Q: The target is a methyltransferase type 11 domain-containing protein from Alphaproteobacteria.

Target sequence: MTRIWVGSDGATIYSETTVLADRTGGWLVRAGMNRGNARLNGYALDQVHLVPVDRAVEVGFGGAVLLPQLIREAAFVCGVDRSQDVVNAASHRFADAVRVGRAEFRTGLVEDLPLPDSTFDKALSVHTVYFWQSLRAGSAELHRVLKPGGRVVLGFLPKAHMDRMNMPADIFTPREPDEVIAALREAGFSDPEVRRPSTETAWLVVTGTRR

Starting nanobody: EVQLVESGGGVVQPGGSLRLSCAASGFTLSSYRMYWYRQAAGIERELIASIGRFRSTDYVDSVKGRFTISRDNSENTMYLQMNSLRAEDTGLYYCARASDPPGPATPYGMDESLYWGQGTLVTVSS

Predicted complex (target, then binder):
Amino acid sequence: MTRIWVGSDGATIYSETTVLADRTGGWLVRAGMNRGNARLNGYALDQVHLVPVDRAVEVGFGGAVLLPQLIREAAFVCGVDRSQDVVNAASHRFADAVRVGRAEFRTGLVEDLPLPDSTFDKALSVHTVYFWQSLRAGSAELHRVLKPGGRVVLGFLPKAHMDRMNMPADIFTPREPDEVIAALREAGFSDPEVRRPSTETAWLVVTGTRR
Amino acid sequence: EVQLVESGGGVVQPGGSLRLSCAASGFTLSSYRMYWYRQAAGIERELIASIGRFRSTDYVDSVKGRFTISRDNSENTMYLQMNSLRAEDTGLYYCARASDPPGPATPYGMDESLYWGQGTLVTVSS
């Protein structure tokens, strides 16, 4: 039985096989997973379609691998994470951006975002949908905080891929792309769709626009 | 030094086509999200298209389906193919790049400007 671990950044996924092989080949497997995560992160950010005037929110930012690029490319960035320790670390790391009003970090859940209505142009979340208690509630909250015309991007490994990894059901809820699309559509997003660089890519993003 | 030089503008009849180029120097173009803006007389610059590091493109509705943004990494050049041109497309066209990330030599400030080219004029008239 393969055990699955989530890295300290909340976005990196390890398997028991990866951990057990660490002495002889773990760096190669870990490097392959890290390279795949970096590609997903970059692709997801690319699909956000940031413009310099955007106010952006990243939900479940974890180890903050996307925050430097978000802060660089948007006028304002809010990070929301369920972990107070993650929020504290980001507040310290990006203290200069916070001081000048370019960034803000808050503790919260995607199902109850500590953010006002219609405030953000773009919303991004990567490797978090497995941990949402409710796709419906999380999708509704993302819709609520986005302005009309705002765009959401959700990056994840689909259920078919995760099921081959024997993910523990009490920790992970694997998601079908179609159920994520359905939740976004029910929340009011227009034309939600799946995007990926190629049919060979295991991961994908789901995008949607609040009209 | 970061430099962006637009070219390819001109006078064209409605329904015609033009291809704009944005030659970049002083940086690797594919490391940044790049933008095309246009400015009609008396109006603020309007973002019309962008292309990201992984070639994800975005367009404003008024040009969608008629304009195509692209880039050639080997030439360090971005392009805007403009088809089915209309009178309302008349204006100065600028390419732009995001500012560099903050760091010890460039700490966070109140505003971060885009780097701009000088613009190339497109005139659509019968």
């Amino acid at each position: 039985m393969t055990r699955i671990w989530v890295g300290s950044d909340g976005a990196t996924i390890y398997s028991e096989t990866t951990v057990l092989a660490d002495r002889t080949g773990g760096w190669l497997v870990r490097a392959g997973m890290n390279r795949g995560n970096a590609r997903l992160n970059g692709y997801a950010l690319d699909q956000v379609h940031l413009v310099p005037v955007d106010r952006a929110v990243e939900v479940g930012f974890g180890g903050a691998v996307l925050l430097p690029q978000l802060i660089r490319e948007a006028a304002f960035v809010c990070g929301v994470d369920r972990s107070q320790d993650v929020v504290n670390a980001a507040s310290h790391r990006f203290a200069d951006a916070v001081r000048v009003g370019r960034a803000e970090f808050r503790t919260g859940l995607v199902e109850d975002l500590p953010l006002p209505d219609s405030t953000f142009d773009k919303a991004l979340s990567v490797h978090t949908v497995y941990f949402w208690q409710s796709l419906r509630a999380g999708s509704a909250e993302l819709h609520r905080v986005l302005k009309p015309g705002g765009r959401v991007v959700l990056g994840f490994l689909p259920k078919a891929h995760m099921d081959r990894m024997n993910m523990p059901a009490d920790i992970f809820t694997p998601r079908e792309p179609d159920e994520v699309i359905a939740a976004l559509r029910e929340a009011g997003f227009s034309d939600p769709e799946v995007r990926r660089p190629s049919t060979e890519t295991a991961w994908l993003v789901v995008t949607g626009t609040r009209r | 030094e970061v430099q962006l030089v637009e070219s390819g503008g001109g006078v064209v009849q409605p329904g015609g086509s033009l291809r704009l180029s944005c030659a970049a120097s002083g940086f690797t173009l594919s490391s940044y999200r790049m933008y095309w803006y246009r400015q009609a007389a008396g109006i603020e610059r309007e973002l019309i298209a962008s292309i990201g590091r992984f070639r994800s493109t975005d367009y404003v509705d008024s040009v969608k389906g008629r304009f195509t943004i692209s880039r050639d990494n080997s030439e360090n050049t971005m392009y805007l193919q403009m088809n089915s041109l209309r009178a309302e497309d008349t204006g100065l066209y600028y390419c732009a790049r995001a500012s560099d990330p903050p760091g010890p030599a460039t700490p966070y400030g109140m505003d971060e400007s885009l780097y701009w080219g000088q613009g190339t004029l497109v005139t659509v008239s019968s």

A: All structures and outcomes here are computed rather than measured, and real binding may differ.

Q: The first trial is D58L. The binder's Asp58, in CDR2, rests against the target's His49. What does leucine do?

A: Computed binding goes down. The variant has no reliable placement on the target, so contacts cannot explain the loss.

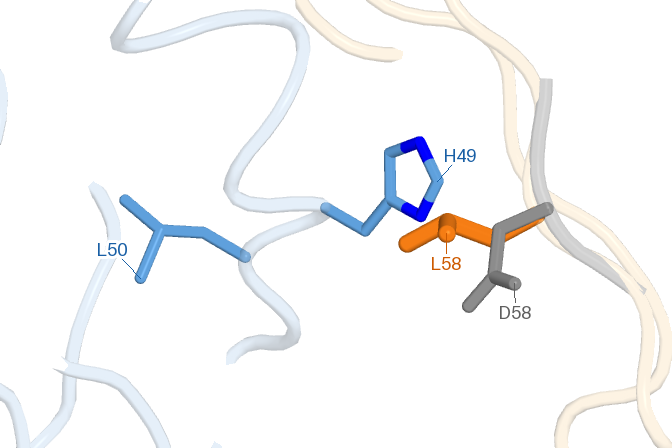
D58L laid onto the earlier pose, with the old side chain gray, the new one orange, and target His49 and Leu50 blue. The close-ups each come from a single predicted structure, whose polar contacts are dashed; the text follows the consensus of the predictions, so the two can differ.

Q: What about P101Y in CDR3, where proline lies against the target's Arg72?

A: Predicted affinity increases greatly, and the substitution is kept. The binder shifts, and Tyr101 meets target Ile71, Arg72 and Arg102, hydrogen bonding to Arg72 backbone to backbone. Neighboring CDR3 residues gain contacts too, so the benefit may come from resettling the loop as well as from the larger ring.

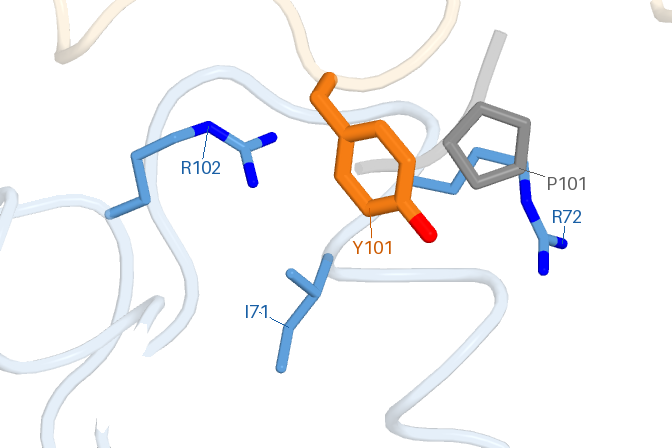
P101Y with target Ile71, Arg72 and Arg102, the old binder laid onto the new pose.

Q: In S113L+L114Y, the binder's Ser113 grazes target Pro52, while its Leu114 sits against it. How does the pair fare?

A: The modelled interaction gets stronger, and both are carried forward. Leu113 and Tyr114 each contact Pro52, although binder Tyr101 loses its packing against target Ile71 and Arg72. Covering the nonpolar proline ring probably helps, but neither substitution can be credited alone.

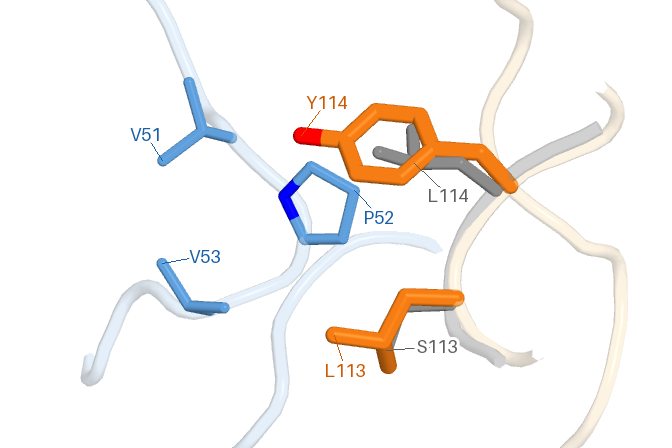
S113L+L114Y beside target Val51, Pro52 and Val53.

Q: The binder's Ser56 hydrogen bonds to target Gln47 and His49, and through its backbone to Asp46. What follows from S56H?

A: Predicted binding is sharply reduced, with no dependable pose. Histidine may be too bulky for this close approach.

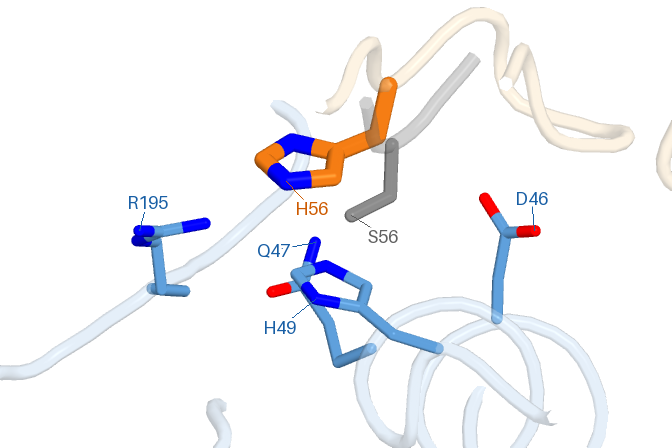
S56H with target Asp46, Gln47, His49 and Arg195.

Q: And R55G, where the arginine's backbone hydrogen bonds to target Asp46?

A: Predicted binding is essentially unchanged, and Arg55 stays. Glycine only brushes Asp46, suggesting that neither this bond nor the long side chain is essential.

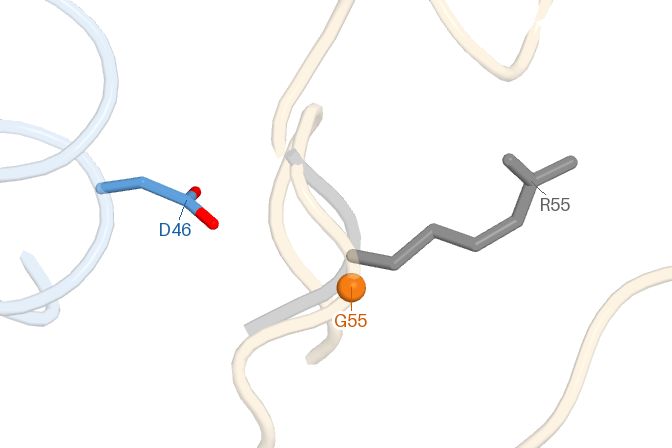
R55G next to target Asp46.

Q: The binder's Phe54 lies across Gly42, Tyr43 and Asp46 of a target helix, with a backbone hydrogen bond to Asp46. What does F54A do?

A: Computed binding goes down steeply. Ala54 keeps the Asp46 contacts but reaches neither Gly42 nor Tyr43, and the pose moves. The ring probably fills the space that glycine leaves on the helix surface.

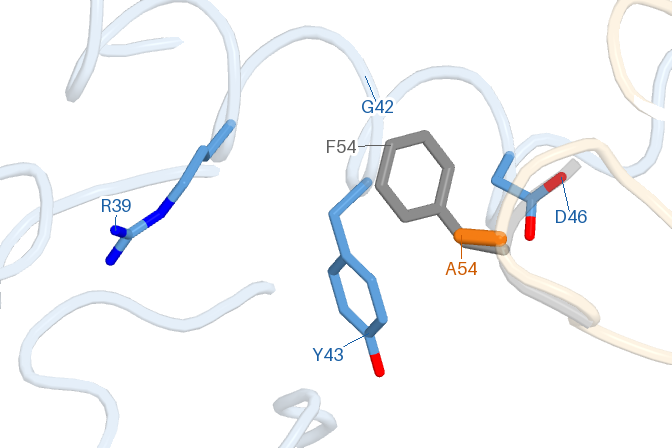
F54A with target Arg39, Gly42, Tyr43 and Asp46.

Q: How about Y35R+G103S? The binder's Tyr35, in CDR1, hydrogen bonds to the backbone of target Leu50 and touches Val51. Its Gly103 skims target Val100 and Arg102.

A: The pair is computed to be highly unfavorable. No trustworthy pose emerges, and this trial cannot divide the blame.

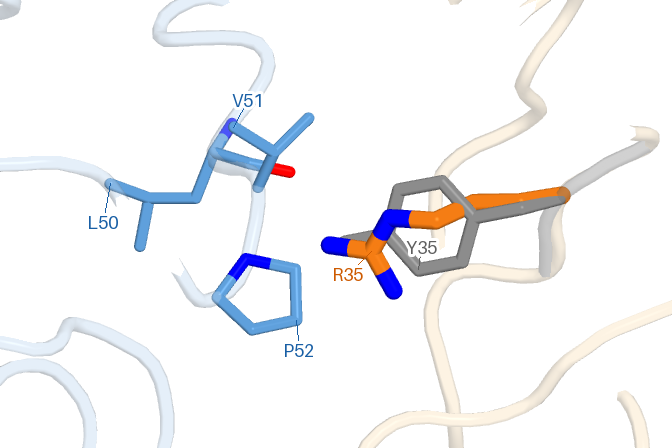
Y35R laid onto the earlier pose, with target Leu50, Val51 and Pro52.

Q: D58Y replaces the aspartate beside target His49 with an aromatic residue. What happens?

A: Predicted affinity decreases greatly, and the binder's placement is uncertain. With leucine also losing, the position may prefer a small polar or negatively charged side chain.

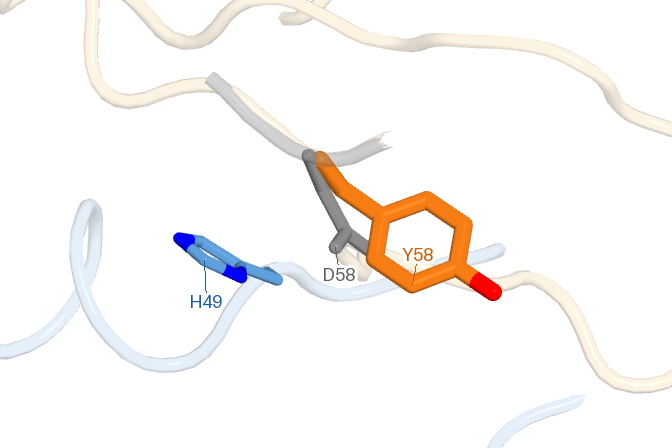
D58Y laid onto the earlier pose, beside target His49.

Q: What does Y35V do to the tyrosine's grip on target Leu50 and Val51?

A: The modelled interaction gets much weaker. Val35 makes no lasting target contact, presumably because it is too short.

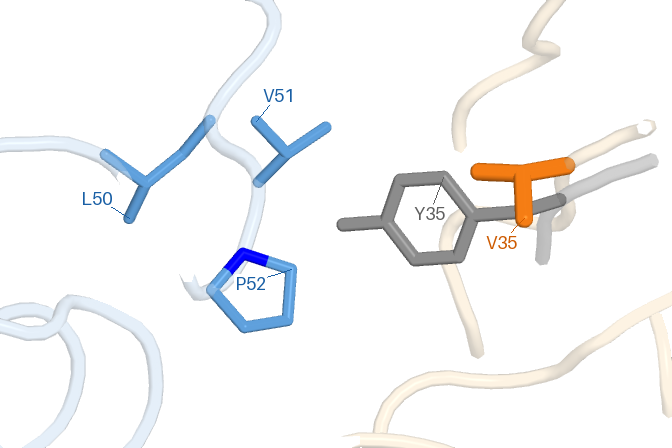
Y35V with target Leu50, Val51 and Pro52.

Q: The binder's Gly52, in CDR2, has only a glancing contact with target Asp46. How does G52N fare?

A: Computed binding goes far down, with no convincing pose to explain why. The loop may need glycine's small size or backbone freedom.

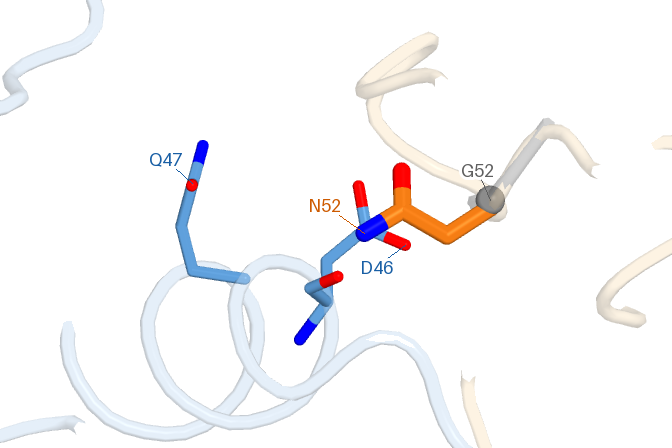
G52N laid onto the earlier pose, near target Asp46 and Gln47.

Q: Y35H puts a different ring where tyrosine meets target Leu50 and Val51. What is the result?

A: Predicted binding is greatly reduced. His35 still touches Val51 but lacks the hydrogen bond to Leu50, which suggests that the reach of tyrosine's hydroxyl matters.

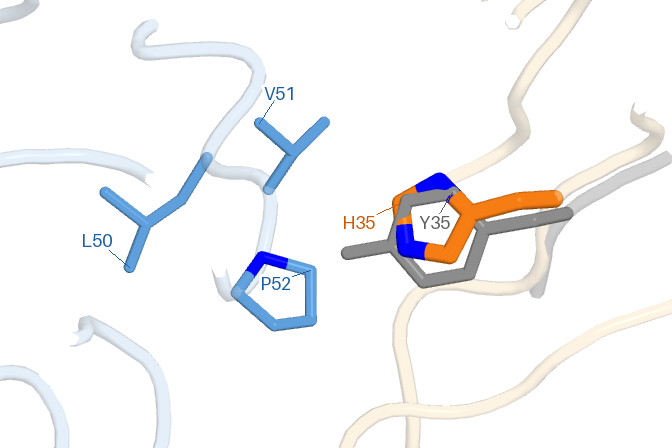
Y35H beside target Leu50, Val51 and Pro52.

Q: And G103P, at the CDR3 glycine that skims target Val100 and Arg102?

A: Predicted binding is improved, making this the best design so far. Pro103 nestles against target Pro52, Glu73, Ala74 and Ala75, and its backbone hydrogen bonds to target Arg102. The ring likely adds nonpolar contact while stiffening the loop.

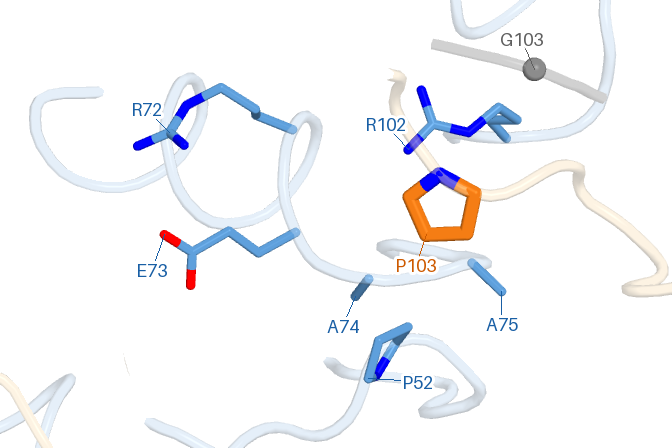
G103P with target Pro52, Arg72 through Ala75, and Arg102, the old binder laid onto the new pose.

Q: What if P103E puts glutamate into that site by target Pro52 and Glu73?

A: The modelled interaction gets weaker. Glu103 merely grazes target Ile71, while binder Tyr101 takes up contacts with Pro52 and Glu73. A flexible, negative side chain probably suits this partly nonpolar, partly acidic patch poorly.

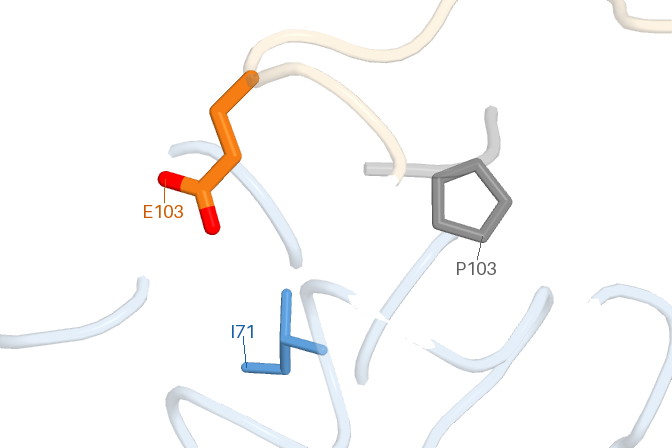
P103E near target Ile71, the old binder laid onto the new pose.

Q: F54D+P102I alters the binder's Phe54, on target Gly42, Tyr43 and Asp46, and its Pro102, on target Arg72. What comes of it?

A: Predicted affinity decreases sharply. Asp54 loses Gly42 and Tyr43 and brings a negative charge close to Asp46, while Ile102 gains target Pro52, Glu73, Ala74, Ala75 and Arg102. Given F54A, losing the ring is a plausible cause, but isoleucine's own effect is unknown.

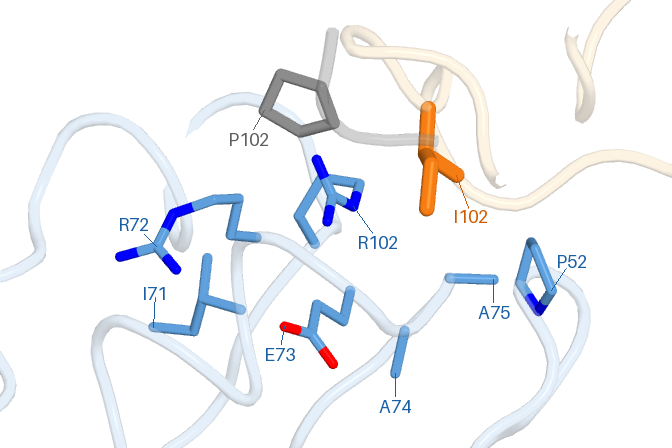
P102I with target Pro52, Ile71 through Ala75, and Arg102.

Q: How does P102N alone do, replacing the proline against target Arg72?

A: It is computed to be unfavorable. Asn102 hydrogen bonds to the target's Arg102, which apparently does not make up for the lost Arg72 contact or proline's rigidity.

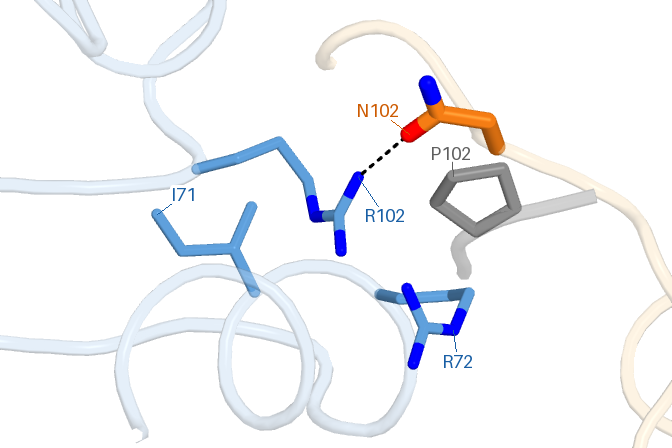
P102N with target Ile71, Arg72 and Arg102.

Q: The binder's Ser56 sits against target Asp46 and Gln47, hydrogen bonding to both and to His49. What does S56A do?

A: Computed binding stays about level, and serine is retained. Ala56 keeps the packing and the backbone bond to Asp46 but loses the bonds to Gln47 and His49. Considering S56H too, small size seems to matter more than the hydroxyl.

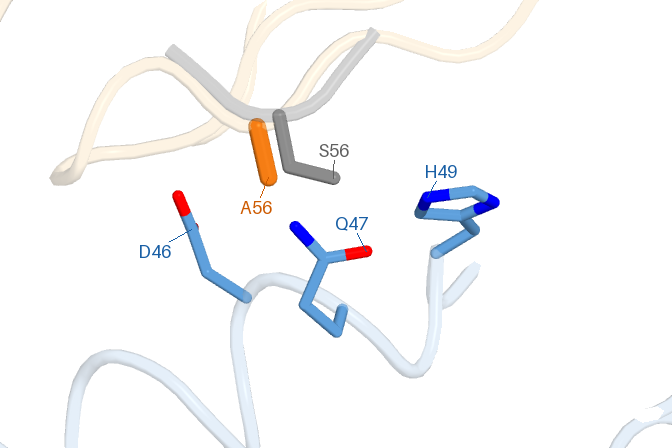
S56A with target Asp46, Gln47 and His49.

Q: Which design is best overall?

A: The one carrying P101Y+G103P+S113L+L114Y, whose predicted binding is far stronger than that of the start.

Its sequence: EVQLVESGGGVVQPGGSLRLSCAASGFTLSSYRMYWYRQAAGIERELIASIGRFRSTDYVDSVKGRFTISRDNSENTMYLQMNSLRAEDTGLYYCARASDYPPPATPYGMDELYYWGQGTLVTVSS

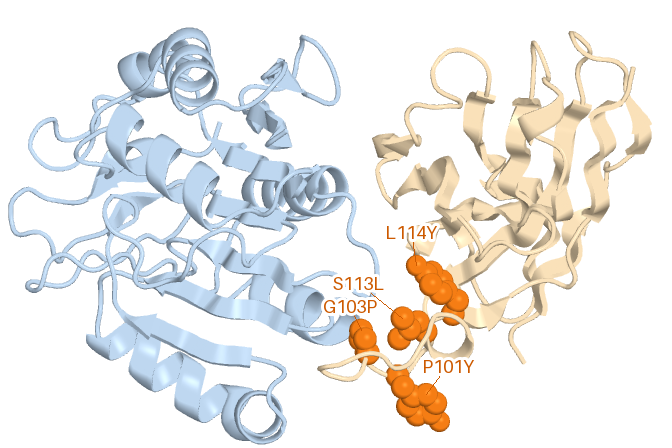
The whole final complex, with the target pale blue, the binder pale orange, and side chains that differ from the start as orange spheres.

Q: What does this target want from a binder?

A: The predictions favor a CDR2 fitted closely around target Asp46, with the binder's aromatic Phe54 on the helix, glycine at 52, a small residue at 56 and aspartate at 58. Position 55 tolerates glycine. In CDR1, they favor Tyr35, long enough to hydrogen bond to the backbone of target Leu50.

In CDR3, they favor tyrosine over proline at 101, prolines at 102 and 103 against the target's Arg72 to Ala75 stretch, and Leu113 with Tyr114 over target Pro52. They disfavor added bulk at binder positions 52, 56 and 58, losing the ring at 54, shorter side chains at 35, and asparagine at 102 or glutamate at 103.